Mutating a nanobody against an RNA polymerase subunit

Our target is a DNA-directed RNA polymerase subunit from Amniota: MAAGCSESPRPPPTGERPVAGPAGVVPCLELPSYAAACALVSGRYSCLVAVPHRRHIALSPRYLSRKRSGIREQLDAELLRYSESLLGVPIAYDNIRVVGELGDIYDDQGHIHLNIEADFVIFCPEPGQKLVGTVNKVSSSHIGCLVHGCFNASIPKPEHMSFEQWQTLEINVGDKLEFDVFRLDSDAAGVFCIRGKLNTE

Our starting nanobody, numbered sequentially along the chain, is: QVQLQESGGGLVQAGGSLRLSCVASGRGARITNSVWFRQAPGKERKFVAAILDGRPFYAESVKGRFTISRDNAKNTVHLQMNSLKPEDTAVYYCHSGLEGKPFAYWGKGTQVTVSS

Predicted structure:
């Protein structure tokens, strides 16, 4: 399980401790634009690909006069979550096109059914590949980092490394860290996360 | 442990044809969605063709020349490549979902070389 948003905001500016659930404070993630995401595709160890895909969208009746906004809201809600339809985790999309002849199809609850096509940049790492993250946490049990600025990765202390050895590592917040993918995961809310391991020599 | 296996690559003259196949190795592992990517040396992986939610999609550079299909009886995805050009030279990768698995898998790739 990744250490991502489980870190608490400590301390709060007011000095009060927020009541945190199991996850703690969620850092503010900044998603790239489609153009920025496309530029990342060619980067070393990016594990990103660009792919077109067609989606079926059911819009709530509240979007009758603003269908494009409704489509964007649904696509935005899927970002950073594994998609079986895309075979990966979308980080950006663009070029939304409505497909087929016009004609709203309403179900029994008044939802509008549309087919759309869009271009996506998806993150699709696999165990054994390398990734690069920016360290955002160092603790006694693990190192936390962000990949592409938006994916939480957790790199636990190796079982064979002593606590003293771990404490003497020169890995600091802000460092770029290359690591191996050990396992892919999603939490109960579907948020994609990475369990990594240190490169050993 | 589940693994995707591509086959059917090789050396072919321009204008020729090849048929790539992608099969999942585990018993009972049913392929769901599938995408073919290709990667030329020094370049990023590029989308080629997909069957997603039962529908085929093609990159513009291969429309009319390549056909993706799925054989459910054999649990195999095929990429029929006709009218091959030297610019089609690449390692071709199958990226497929499997029923009951949380994340899609990558194959190890198969080399396609088109000589002029």

Every structure and binding effect here is computed, and none is measured in the laboratory.

We begin with G to P at position 97, in the binder's CDR3 loop. This form is predicted to grip the target far less tightly. G97 only grazes target L87, yet with proline there is no reliable bound structure. Perhaps the loop needs glycine's flexibility or small size. The starting design remains our baseline, the best so far.

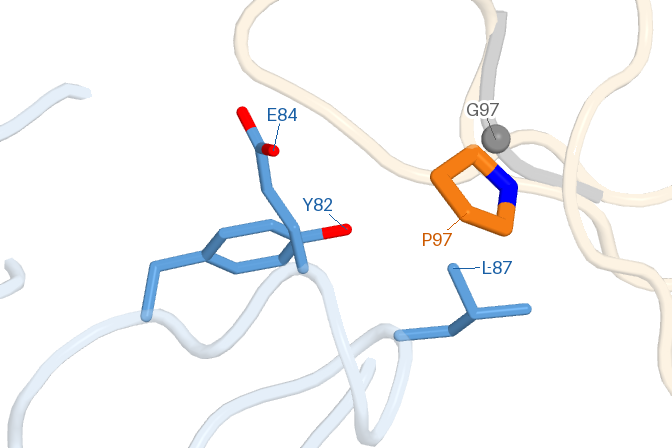
G to P at position 97 is overlaid on the baseline pose, with the old residue gray, the new orange, and target Y82, E84 and L87 blue. In every panel, a dashed line is a polar contact in that particular model; only those that persist from model to model count as bonds in the text.

The next mutation is H to I at position 95, and the call is much weaker predicted binding. In CDR3, H95 rests against target L87 and hydrogen-bonds to its backbone. Isoleucine's side chain cannot make that bond, which may be why this candidate finds no convincing fit. We keep histidine.

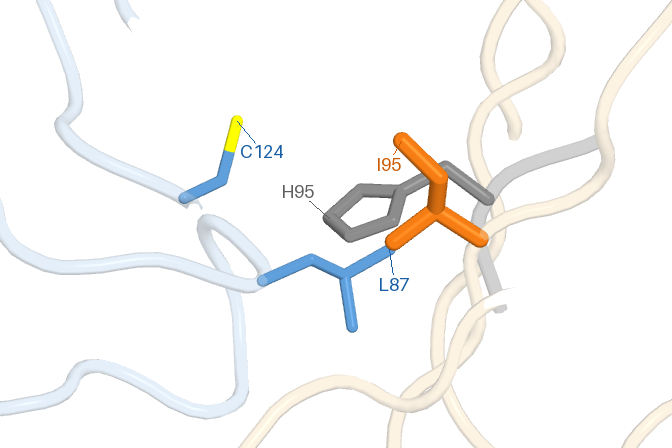
H to I at position 95 appears with target L87 and C124.

Now take G to V at position 97 with F to V at position 103. My read of the prediction is a large loss in affinity. F103, also in CDR3, nestles among target Y82, L184, D185 and F192. Valine probably cannot fill that space, though replacing G97 could also contribute. The baseline stands.

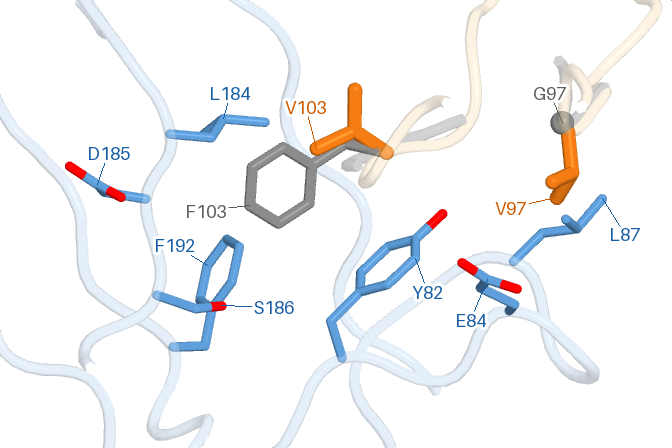
G to V at position 97 and F to V at position 103 are overlaid on the baseline pose near target Y82, L87 and F192.

With P to I at position 102 and F to D at position 103, the binder is expected to hold far less firmly. P102 just brushes target Y82, but may shape the loop. Aspartate would put a negative charge in a largely hydrophobic patch, near target D185. Neither mutation stays.

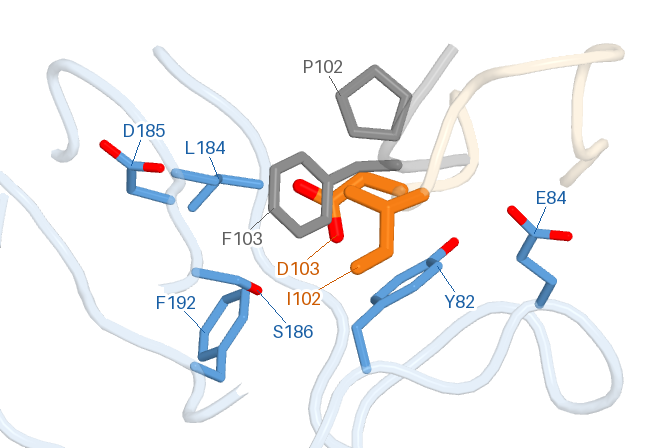
P to I at position 102 and F to D at position 103 are overlaid on the baseline pose near target Y82, D185 and F192.

Our next candidate combines S to R at position 34, S to R at position 96, and F to Y at position 103. Its modelled grip is far looser, so we set it aside. Both serines, in CDR1 and CDR3 respectively, only skim target L87. Long, charged arginines might crowd that area, or tyrosine's hydroxyl might suit the patch around target F192 poorly.

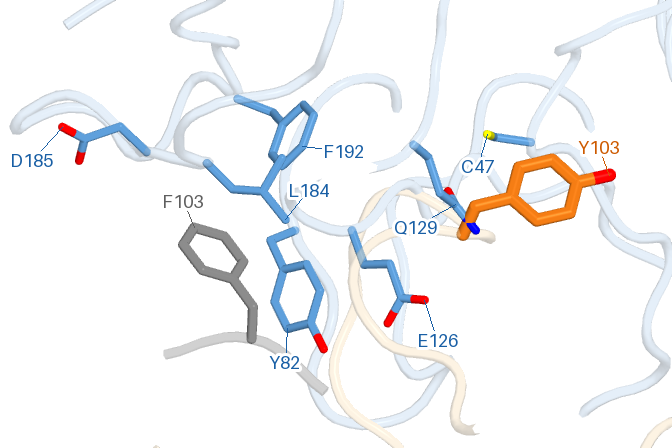
F to Y at position 103 is overlaid on the baseline pose among target Y82, L184, D185 and F192.

For K to R at position 101 with A to F at position 104, the computed call is greatly weakened binding. K101 hardly meets target E84, and arginine preserves its charge. A104 lies against target L87 while its backbone hydrogen-bonds to target Y82. I suspect a bulky ring disrupts that close approach, but neither mutation is tested alone. We drop both.

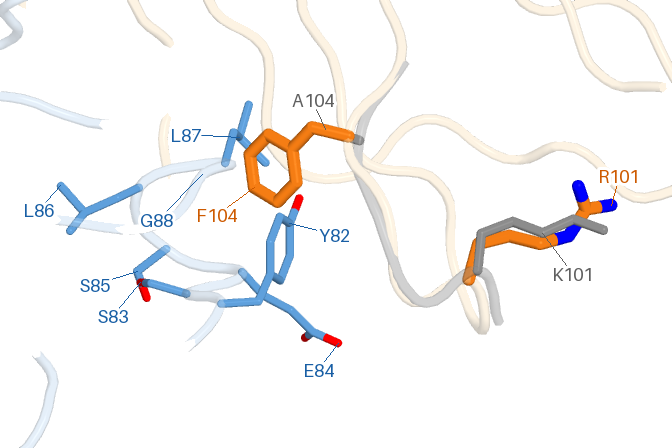
K to R at position 101 and A to F at position 104 are overlaid on the baseline pose beside target Y82, E84 and L87.

Consider N to I at position 33, L to G at position 52, and F to Y at position 103. I read this as a steep fall in predicted affinity. N33, in CDR1, hydrogen-bonds to the backbone of target E84, while L52, in CDR2, leans on target H53 and L87. Isoleucine cannot supply that bond, glycine has no side chain to pack, and tyrosine adds a hydroxyl. Any could matter, and the baseline stays.

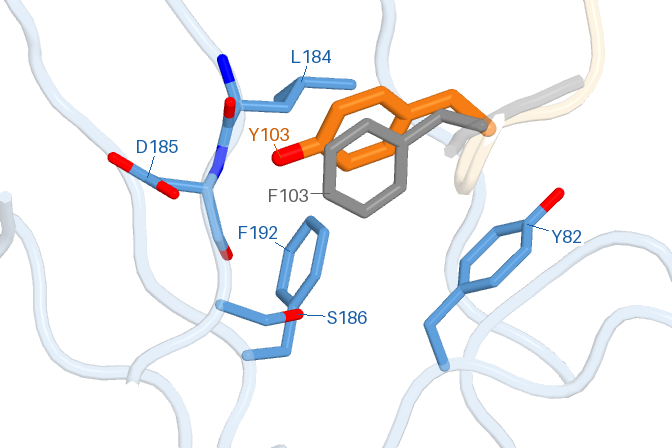
F to Y at position 103 is superimposed on the baseline pose beside target Y82, L184 and F192.

With L to P at position 52 and A to D at position 104, the predicted hold is far less firm. Proline may distort CDR2 near target H53, and aspartate would bring a charge against the hydrophobic target L87. No dependable bound structure emerges to check either idea, and we keep neither.

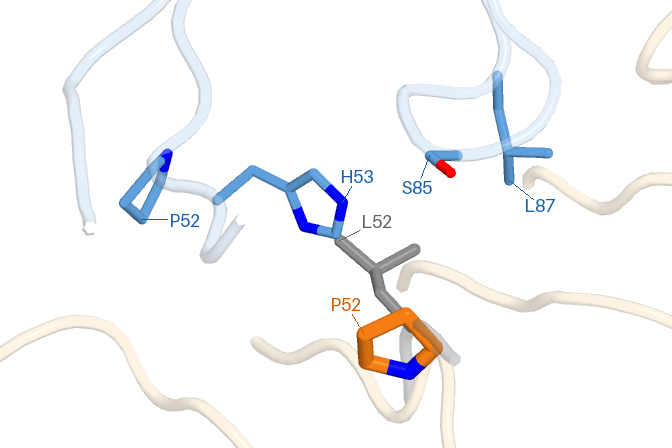
L to P at position 52 is overlaid on the baseline pose near target H53, S85 and L87.

Next come F to I at position 57, K to Y at position 101, and A to P at position 104. This form is computed to grip much less tightly. It gives up the CDR2 ring lying against target R54. Proline also lacks a backbone NH, which could cost A104's hydrogen bond to target Y82. We return to the baseline.

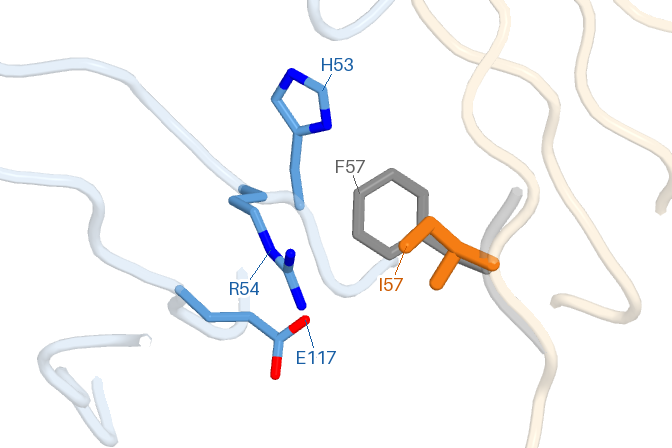
F to I at position 57 is overlaid on the baseline pose near target H53, R54 and E117.

The mutations now are R to E at position 55 and F to G at position 103, and the call is sharply weakened predicted binding. R55, in CDR2, sits near target R54, so reversing its charge should ease repulsion. But glycine removes the whole ring that meets target Y82 and F192, plausibly outweighing any benefit. We discard the pair.

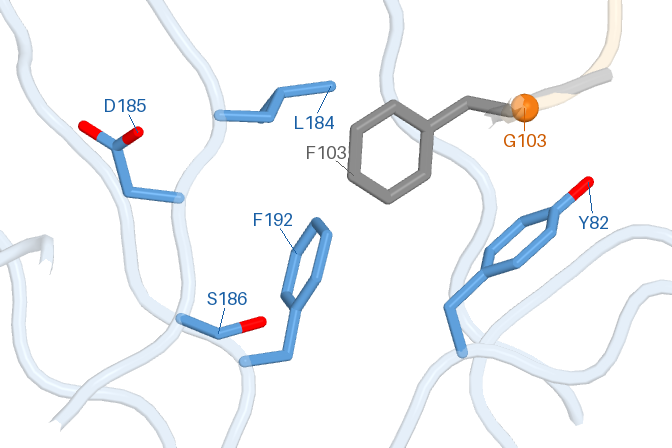
F to G at position 103 appears with target Y82, L184, D185 and F192.

Here's my read on S to D at position 34: a gain in predicted affinity. Serine and aspartate both make only glancing contact with target L87, so the contacts don't explain the gain. This candidate becomes the baseline.

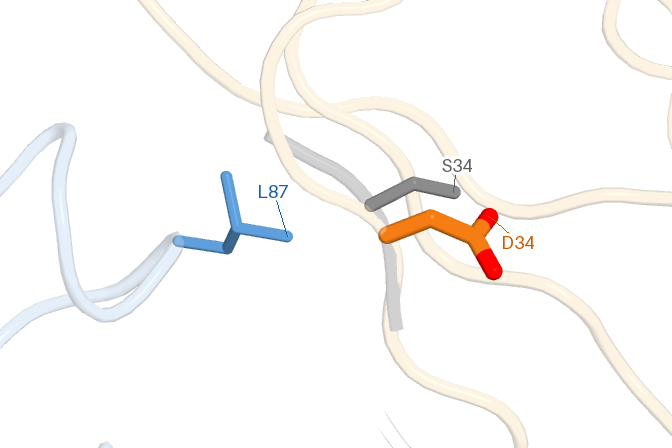
S to D at position 34 appears beside target L87.

With N to E at position 33, D to G at position 53, and F to D at position 103, the binder is modelled as holding far less firmly. In this baseline, D53 hydrogen-bonds to target H53 and S85. The candidate removes that side chain, risks N33's bond to target E84, and swaps the F103 ring for a charge. We can't apportion the blame, and none carries forward.

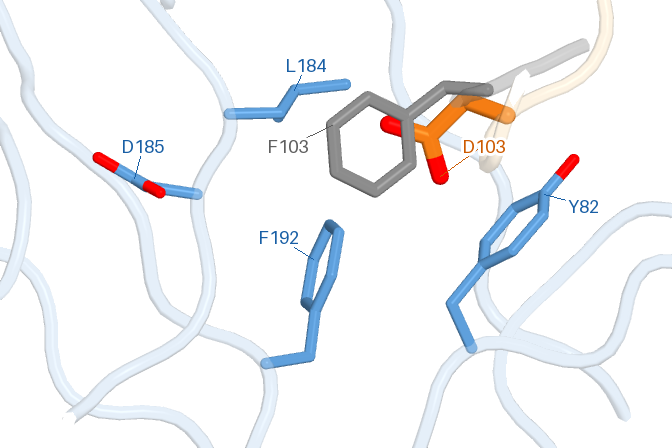
F to D at position 103 is overlaid on the baseline pose among target Y82, L184, D185 and F192.

Now we pair L to I at position 52 with R to E at position 55. This form is predicted to grip more tightly. Where L52 touches target H53, I52 settles against target S85. E55 makes no lasting contact, so any benefit from it may come from removing the positive charge beside target R54. Elsewhere, binder V35 gains contact with target L87, while binder D53 loses its hydrogen bond to target S85. The credit belongs to the pair, and both join the baseline.

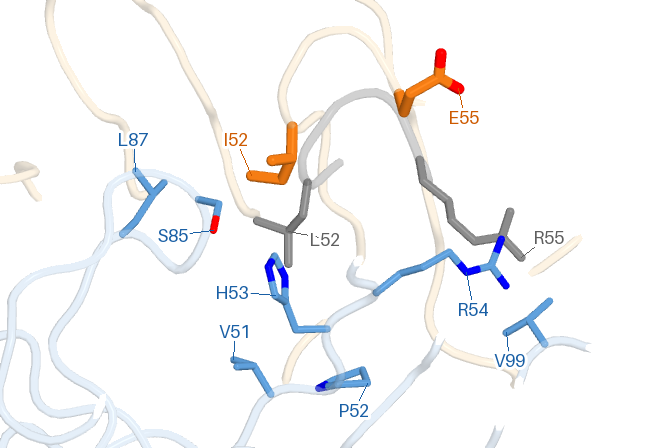
L to I at position 52 and R to E at position 55 appear with target H53, R54, S85 and L87.

For F to L at position 57, F to Y at position 103, and A to P at position 104, the prediction is greatly weakened binding. F57 now rests on target P52, and leucine would alter that fit. The other mutations may disturb neighbouring CDR3 contacts with target Y82, through an added hydroxyl and a constrained backbone. The baseline is unchanged.

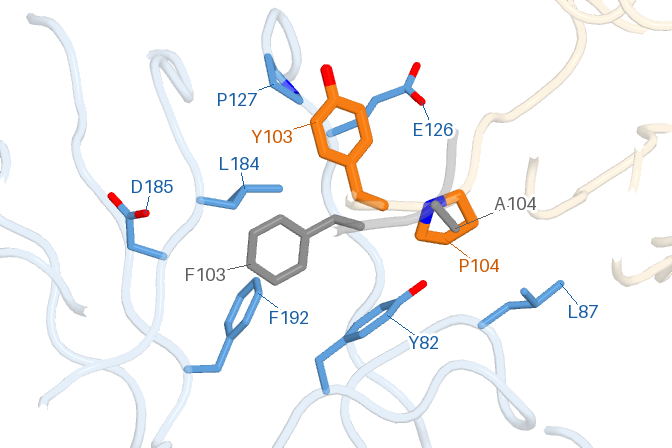
F to Y at position 103 and A to P at position 104 appear with target Y82, L87 and F192.

Take S to R at position 96 with P to D at position 102. My read is a large loss in computed affinity. The original residues barely reach target L87 and Y82, respectively, so lost contacts explain little. A change in CDR3's shape is one possibility. We keep serine and proline.

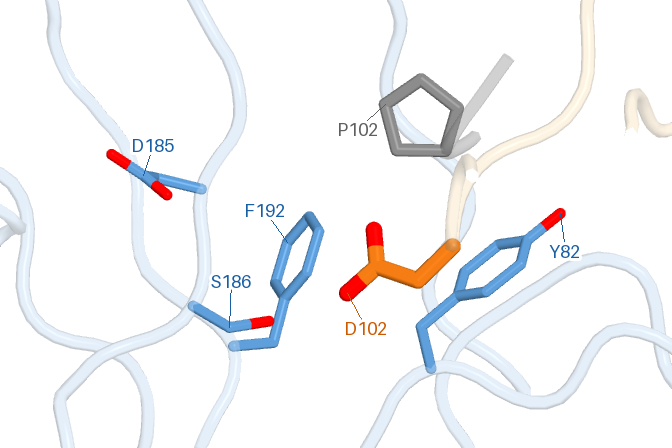
P to D at position 102 is overlaid on the baseline pose near target Y82, D185 and F192.

With R to S at position 30, D to S at position 34, and F to L at position 57, the binder is expected to hold more firmly. L57 keeps phenylalanine's contact with target P52 and adds target H53, so it may fit better, though its effect isn't isolated. Position 30, in CDR1, has no stable contact either way. Position 34 returns to serine, still just grazing target L87, and binder V35 loses its contact there. All three mutations carry forward.

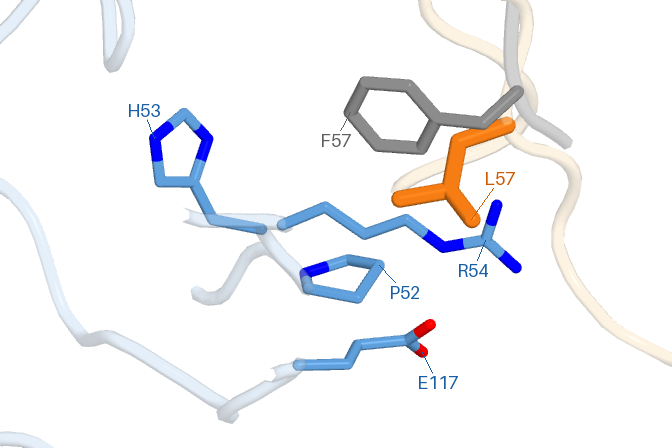
F to L at position 57 appears with target P52, H53 and R54.

That candidate is our best overall, with far better predicted binding than the start. It differs by S30, I52, E55 and L57: QVQLQESGGGLVQAGGSLRLSCVASGRGASITNSVWFRQAPGKERKFVAAIIDGEPLYAESVKGRFTISRDNAKNTVHLQMNSLKPEDTAVYYCHSGLEGKPFAYWGKGTQVTVSS

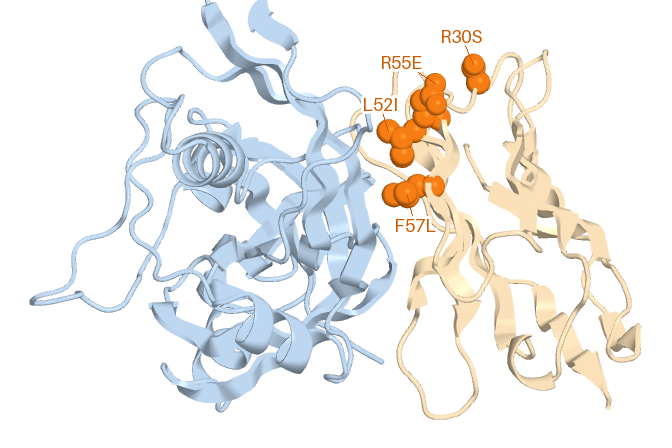
The final complex shows the target in pale blue and the binder in pale orange, with side chains that differ from the start as orange spheres.

So what does this target want? The predictions favor an intact CDR3, with phenylalanine at 103 against target Y82, L184, D185 and F192, histidine at 95 bonding to target L87's backbone, a small alanine at 104 bonding through its backbone to target Y82, and glycine at 97. The best design also keeps polar N33 at target E84. Its framework aromatics, never varied here, supply further contacts: F37 and F47 along target V49, V51 and P52, and W106 at target C124 and E126.

The room for change appears mainly in CDR2, where the predictions favor branched hydrophobic side chains at 52 and 57 and no positive charge at 55 near target R54, although each comes with other mutations. They argue against proline at 97 and isoleucine at 95 and, on the evidence of combined mutations only, against replacing F103 or P102, arginine at 96, glycine or proline at 52, and bulk, charge or proline at 104.